Q: The target is a DUF4314 domain-containing protein, with this sequence: MDAKIFNNLKIIYPVGTKVRLVKMDDPHPVPKGTLGTVIGVDDIGSLLVKWENGSCLNVLYGIDIVEKVK

The starting binder is an antibody Fv, numbered sequentially along its heavy (H:) and light (L:) chains: VH: QVQLQQSGPRLVRPSQTLSLTCAISGDSISSSSALWSWIRQSPSRGLEWLGRTFYKSSWNNEYAVSVKSRITVNPDTSRNQFTLQLNSVTPEDTALYYCARRGLLGRSAVFDYWGQGTLVTVSS VL: QSALTQPASVSGSPGQSITISCTGTSSNIGANHPVTWYQQHPDKAPKVLLYYNSRRPSGVSSRFSGSKSGNTASLTISGLQAEDQADYHCSSISTGTPRVFGGGTKLTVL

The predicted pose of the binder on its target:
Amino acid sequence: MDAKIFNNLKIIYPVGTKVRLVKMDDPHPVPKGTLGTVIGVDDIGSLLVKWENGSCLNVLYGIDIVEKVK
Amino acid sequence: QVQLQQSGPRLVRPSQTLSLTCAISGDSISSSSALWSWIRQSPSRGLEWLGRTFYKSSWNNEYAVSVKSRITVNPDTSRNQFTLQLNSVTPEDTALYYCARRGLLGRSAVFDYWGQGTLVTVSS
Amino acid sequence: QSALTQPASVSGSPGQSITISCTGTSSNIGANHPVTWYQQHPDKAPKVLLYYNSRRPSGVSSRFSGSKSGNTASLTISGLQAEDQADYHCSSISTGTPRVFGGGTKLTVL
């Protein structure tokens, strides 16, 4: 994990940022198109998201894909 | 296979410095996906995270508030190991000391590899 | 932020189900930070039992399950067996550092 990318995640995705899931590499993913709100960045550099479907799955930077909405 | 091997003295006198070493095999201490930690355990306090060292563009350290005035954790990249130095120890520092890697399991950061533990007694 | 609270001990008989609670705050468990459970047998280092609240690593029995509601995470062990006698620790990711462990729960199998 590059520290520049890690520090930039908090700037790019501040708490409250609205996102839509585009792609998640997981056996039981959040469905494509699901909306969520960023609640933080964890100590390994992933986005913590509260998804509208009730999921708590994080977004792994560089593997999963989200897009900002609004 | 990642393995963590601890070494260091088991008896330390009060006011002296507790020093432990954790040697890493099967991974690099400079891995940007890992955080290298010291955790201690006592009957009265359970598991207590003490601090960590990790590499993200440069070396970084973070320490628990309860020990931050006395603790240093140093990487040694040439030997692929890291150390714990805890100054001015008292009998309250008597504990089983572990080193541990914080890495990914699936998409979660966990303490996935632990050293064998070193019981350090602080006594006159 | 405060430590995670676990009962100091629980006990059960073989074949029963037991639940170990781990209560945090709105700034950790209640903020949807994931919970990890560690199992620790006597004289051994902890090992990951459950991660991301309820996911099992390879080799962990389906008798171990996890859940989370509000500020509380729960570990449930069904079909209790003698080898389940161990210490159980919860941990949550906190902003900045992973220093949030529960006080640990000693499980005794009678």

A: All structures and binding effects here are model predictions, so experiments might show something different.

Q: After H:S32D/L:Y52L, how well does this binder bind?

A: Probably better than before, so it becomes the parent, the base for further swaps. L:Tyr52 in CDR-L2 hydrogen-bonds to target Cys56 and Asn58, whereas leucine simply rests against Cys56. Elsewhere, L:Asn32 gains contact with target Lys50, L:Pro34 with Cys56, and L:Arg99 forms a salt bridge to Asp43. Position H:32 only grazes target Met1 either way. The smaller leucine may let the light chain settle, though neither swap is isolated.

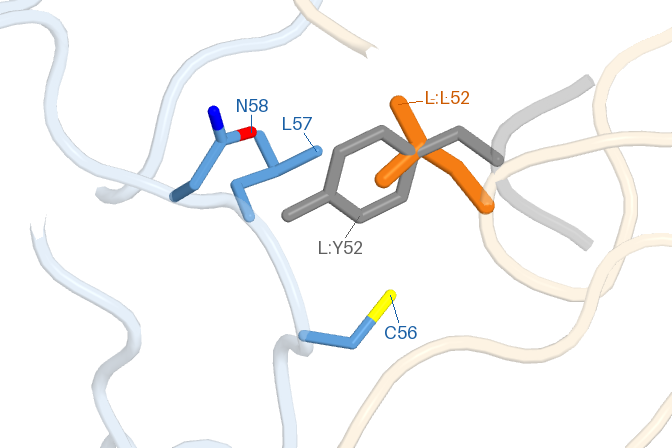
L:Y52L beside target Cys56, Leu57 and Asn58, with the old side chain gray, the new one orange and target residues blue. The close-ups each come from a single predicted structure, whose polar contacts are dashed; only those that persist from model to model count as bonds in the text.

Q: Is the H:R52E/H:R107K variant predicted to be the better binder?

A: No, it is predicted far worse, with no reliable pose. In the parent, H:Arg52 pairs with target Asp43. H:Arg107 in CDR-H3 forms salt bridges to target Asp26 and Asp64 and hydrogen-bonds to the backbone of Asp25 and Asn58. Lysine probably cannot reproduce that network, and glutamate may repel Asp43.

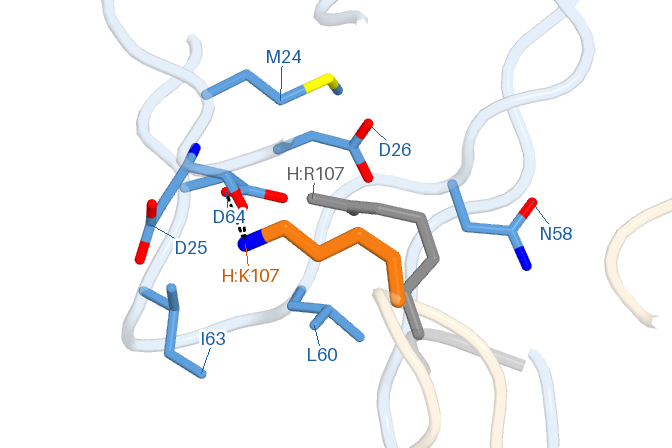
H:R107K among target Asp25, Asp26, Asn58 and Asp64.

Q: Does H:R102P/H:S108R reduce affinity for the target?

A: Yes, predicted affinity falls sharply. In the parent's CDR-H3, H:Arg102 pairs with target Asp43, while H:Ser108 makes no lasting contact. The variant's placement is uncertain, but proline or a bulky arginine could distort the loop carrying H:Arg107.

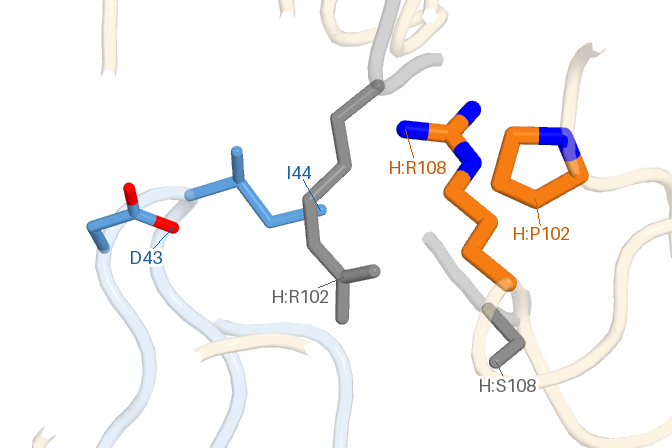
H:R102P/H:S108R near target Asp43 and Ile44.

Q: Does the H:L35F/L:L52Y variant gain or lose affinity compared with the parent?

A: It is predicted to lose affinity. H:Leu35 in CDR-H1 lies against target Asp43, a contact phenylalanine fails to keep. L:Tyr52 regains hydrogen bonds to the target backbone, but H:Ser57 loses its bond to target Asp2 and L:Asn32 leaves Lys50. Either ring may fit poorly.

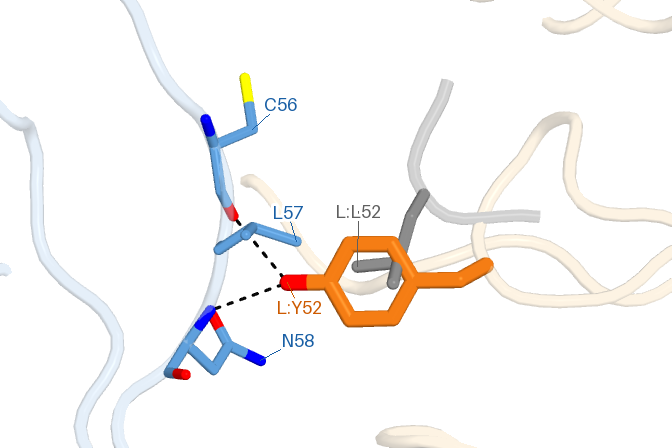
L:L52Y beside target Cys56, Leu57 and Asn58.

Q: Imagine the parent with only H:K56I/L:A31H changed. How would its affinity compare?

A: It is expected to be much lower, and the complex cannot be modelled confidently. H:Lys56 in CDR-H2 touches target Met1, and L:Ala31 in CDR-L1 brushes Ile39 and Lys50. Losing a positive charge against this acidic site may hurt, as may histidine's bulk.

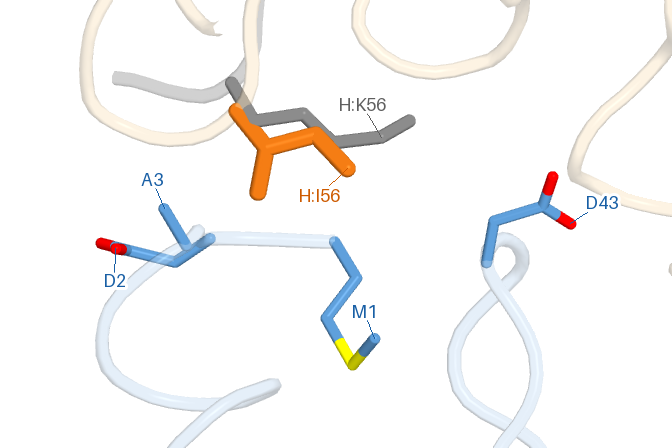
H:K56I, laid onto the parent's pose, near target Met1, Asp2 and Asp43.

Q: After H:R52D/H:K56N, how well does it bind?

A: Probably far less well, and no dependable pose emerges. The swaps remove positive charges from CDR-H2, including the arginine paired with target Asp43. An aspartate in its place plausibly repels that residue.

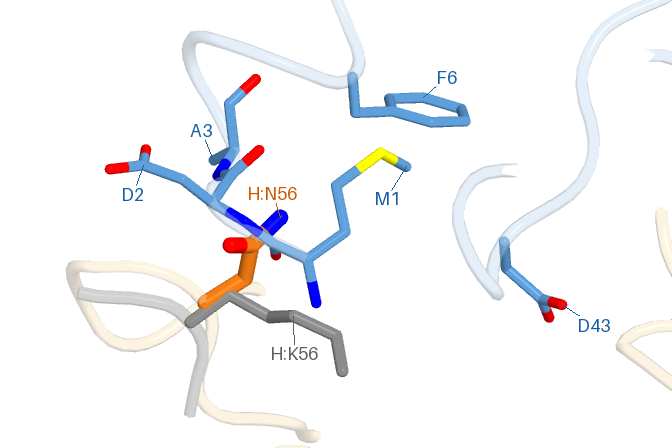
H:K56N, laid onto the parent's pose, near target Met1, Asp2 and Phe6.

Q: Is H:K56Y/L:H33Y predicted to bind better?

A: No, it is predicted much worse. The parent's H:Lys56 meets target Met1, and L:His33 meets Ile39. Tyrosine is larger than histidine and lacks lysine's charge, but without a trustworthy structure the cause stays open.

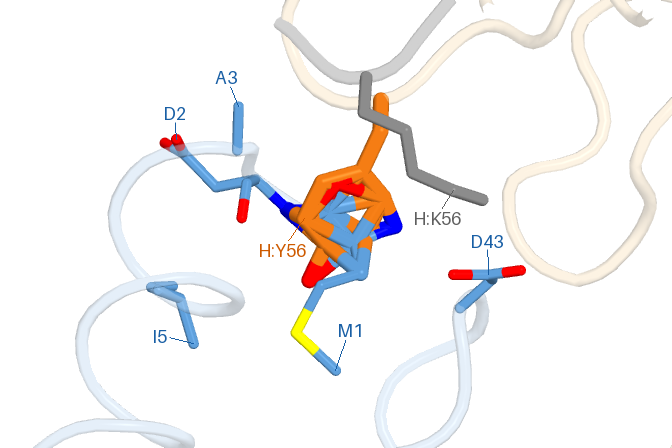
H:K56Y near target Met1, Asp2 and Ile5.

Q: Does H:K56F/L:N53Y reduce affinity?

A: Yes, the computed drop is large, and the binding geometry is unresolved. L:Asn53 only skims target Cys56, so it has little contact to lose, though tyrosine could crowd there. Removing the charge of H:Lys56 is again a suspect.

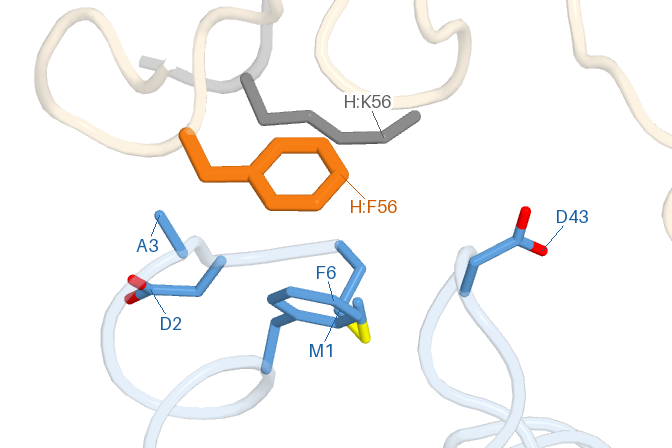
H:K56F near target Met1, Asp2 and Phe6.

Q: Does H:K56R/L:A31G gain or lose affinity?

A: Neither: predicted affinity is about the same, and the parent stays. H:Arg56 lies against target Phe6 instead of Met1, while L:Gly31 still grazes Ile39. Arginine's tolerance supports the idea that H:56 needs a positive charge.

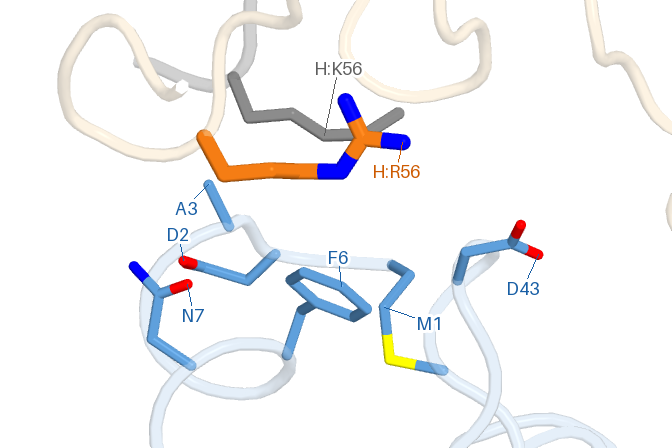
H:K56R near target Met1, Asp2 and Phe6.

Q: Imagine a version differing only by H:A109I/L:L52Y. How would it compare?

A: Its modelled affinity is lower. H:Ala109 in CDR-H3 touches target Ile44, and isoleucine reaches Asp42 as well. L:Tyr52 again bonds to the target backbone. However, H:Ser57 loses target Asp2, L:Asn32 loses Lys50, and H:Arg52 fits less closely against Asp43, suggesting that added bulk displaces other contacts.

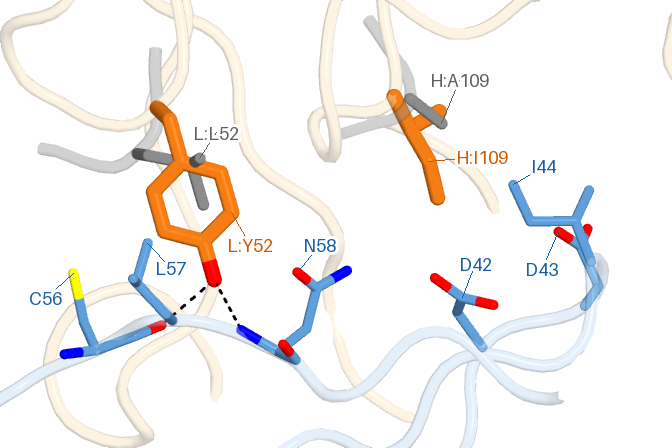
H:A109I/L:L52Y with target Asp42, Ile44, Cys56 and Asn58.

Q: After H:R52L/L:T95N, how well does it bind?

A: Probably better, and this becomes the parent. H:Leu52 gives up arginine's salt bridge to target Asp43 and makes no stable contact, while L:Arg99 now nestles against that aspartate. L:Asn95 in CDR-L3 just reaches target Ile39, unlike threonine. Perhaps the arginines around Asp43 were crowded, though either swap could be responsible.

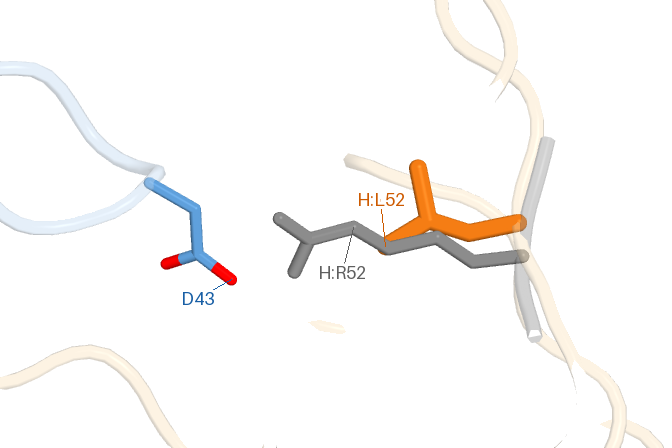
H:R52L beside target Asp43.

Q: Is L:A31G/L:L52Y predicted to be the better binder?

A: No, it is predicted worse. L:Leu52 now rests on target Leu57. Tyrosine adds bonds to the backbone of Cys56 and Asn58, but L:Asn32 loses target Lys50 and L:His33 loses Ile39. Since L:Gly31 is tolerated alongside H:K56R, tyrosine is the likelier cause.

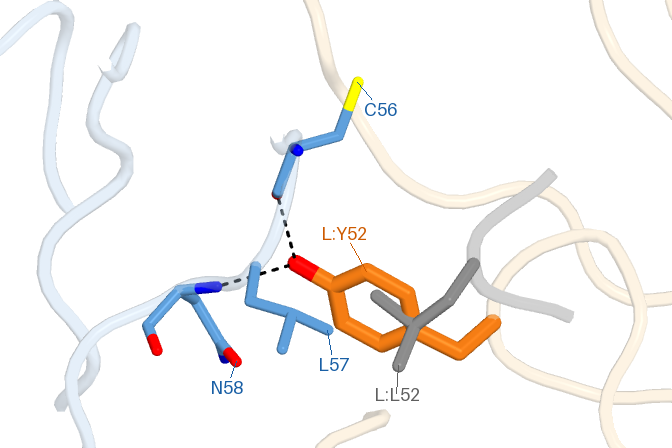
L:L52Y with target Cys56, Leu57 and Asn58.

Q: Does H:F54Y/H:R102L reduce affinity?

A: No, it raises predicted affinity, and both swaps join the parent. H:Tyr54 in CDR-H2 meets target Phe6, whereas phenylalanine has no persistent contact. H:Leu102 trades a salt bridge with target Asp43 for a glancing touch, and H:Glu62 comes near that like charge. The new aromatic contact may outweigh these costs, or leucine may relieve crowding.

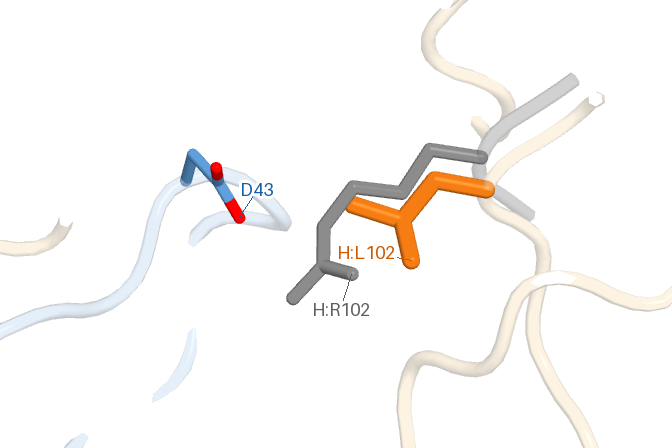
H:R102L beside target Asp43.

Q: On this parent, does L:A31G/L:L52Y gain or lose affinity?

A: It is predicted to lose a great deal. Glycine, like alanine, brushes target Ile39, and tyrosine makes its usual backbone bonds. L:His33 again loses Ile39, while H:Arg107 exchanges packing against target Asn58 for a hydrogen bond. These contacts do not explain why the penalty is larger here.

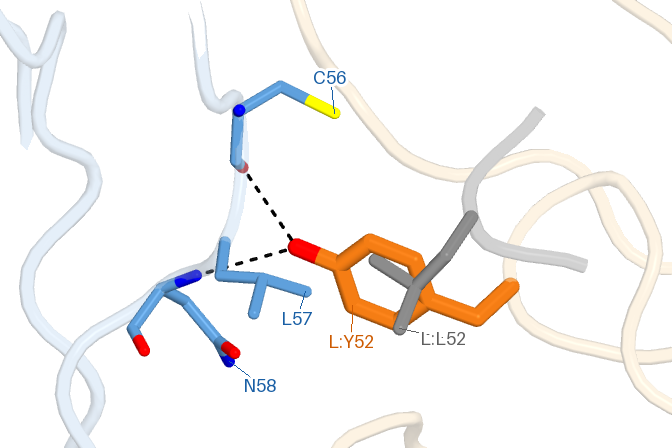
L:L52Y next to target Cys56, Leu57 and Asn58.

Q: Imagine changing only H:L52R/L:L52Y. How would affinity compare?

A: It is expected to be lower than the parent's. H:Arg52 restores its salt bridge to target Asp43, and L:Tyr52 its backbone bonds. Yet H:Arg107, despite gaining a hydrogen bond, loses its snug fit against target Leu57 and Asn58. The extra polar contacts apparently do not compensate.

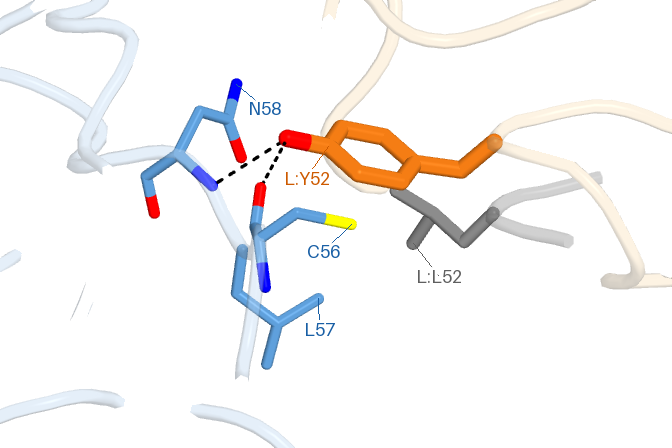
L:L52Y alongside target Cys56, Leu57 and Asn58.

Q: After H:R107D/L:H33W, how well does it bind?

A: Probably far less well, with no credible pose. Aspartate puts a negative charge where H:Arg107 pairs with target Asp26 and Asp64, so repulsion is likely. Tryptophan may also be too large for the place L:His33 occupies against target Ile39.

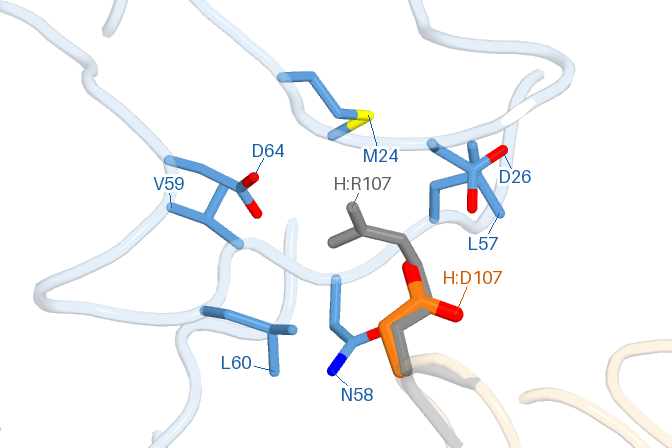
H:R107D, laid onto the parent's pose, among target Asp26, Asn58 and Asp64.

Q: Which variant ranks best overall?

A: The one carrying H:S32D/H:R52L/H:F54Y/H:R102L/L:Y52L/L:T95N. It is predicted to bind far better than the start, with moderate confidence in its interface.

Its sequence is: VH: QVQLQQSGPRLVRPSQTLSLTCAISGDSISSDSALWSWIRQSPSRGLEWLGLTYYKSSWNNEYAVSVKSRITVNPDTSRNQFTLQLNSVTPEDTALYYCARLGLLGRSAVFDYWGQGTLVTVSS VL: QSALTQPASVSGSPGQSITISCTGTSSNIGANHPVTWYQQHPDKAPKVLLYLNSRRPSGVSSRFSGSKSGNTASLTISGLQAEDQADYHCSSISNGTPRVFGGGTKLTVL

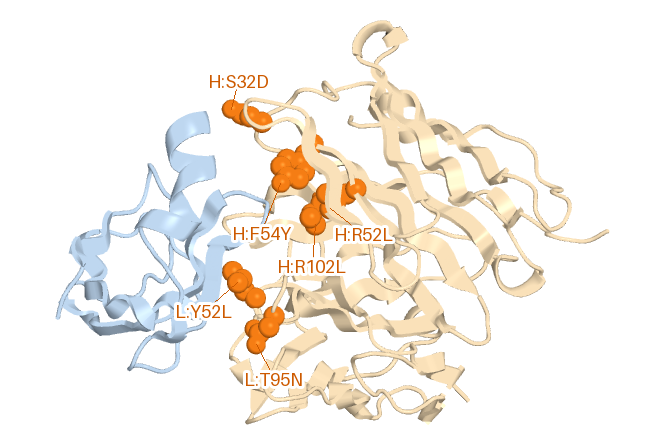
The final complex, with the target pale blue, the binder pale orange and side chains that differ from the start as orange spheres.

Q: What does this target want from a binder?

A: The predictions favor arginine at H:107, bridging target Asp26 and Asp64 and bonding to nearby backbone, with L:Arg55 also engaging Asp26. They favor lysine or arginine at H:56 and tyrosine at H:54, both against target Phe6. Target Asp43 seems adequately paired by L:Arg99 and flanked by H:Leu35, so leucine serves at H:52 and H:102.

Moderate-sized or small side chains supply much of the rest: L:Leu52 on target Leu57, L:Asn32 and L:Pro34 on Cys56, L:His33 on Ile39, and H:Leu104 and H:Ala109 on Ile44.

Because the swaps come in pairs, individual preferences are inferences. The predictions disfavor acids at H:52 or H:107, lysine at H:107, neutral residues at H:56, proline at H:102, and tyrosine at L:52, whose hydrogen bonds repeatedly come with lost packing elsewhere.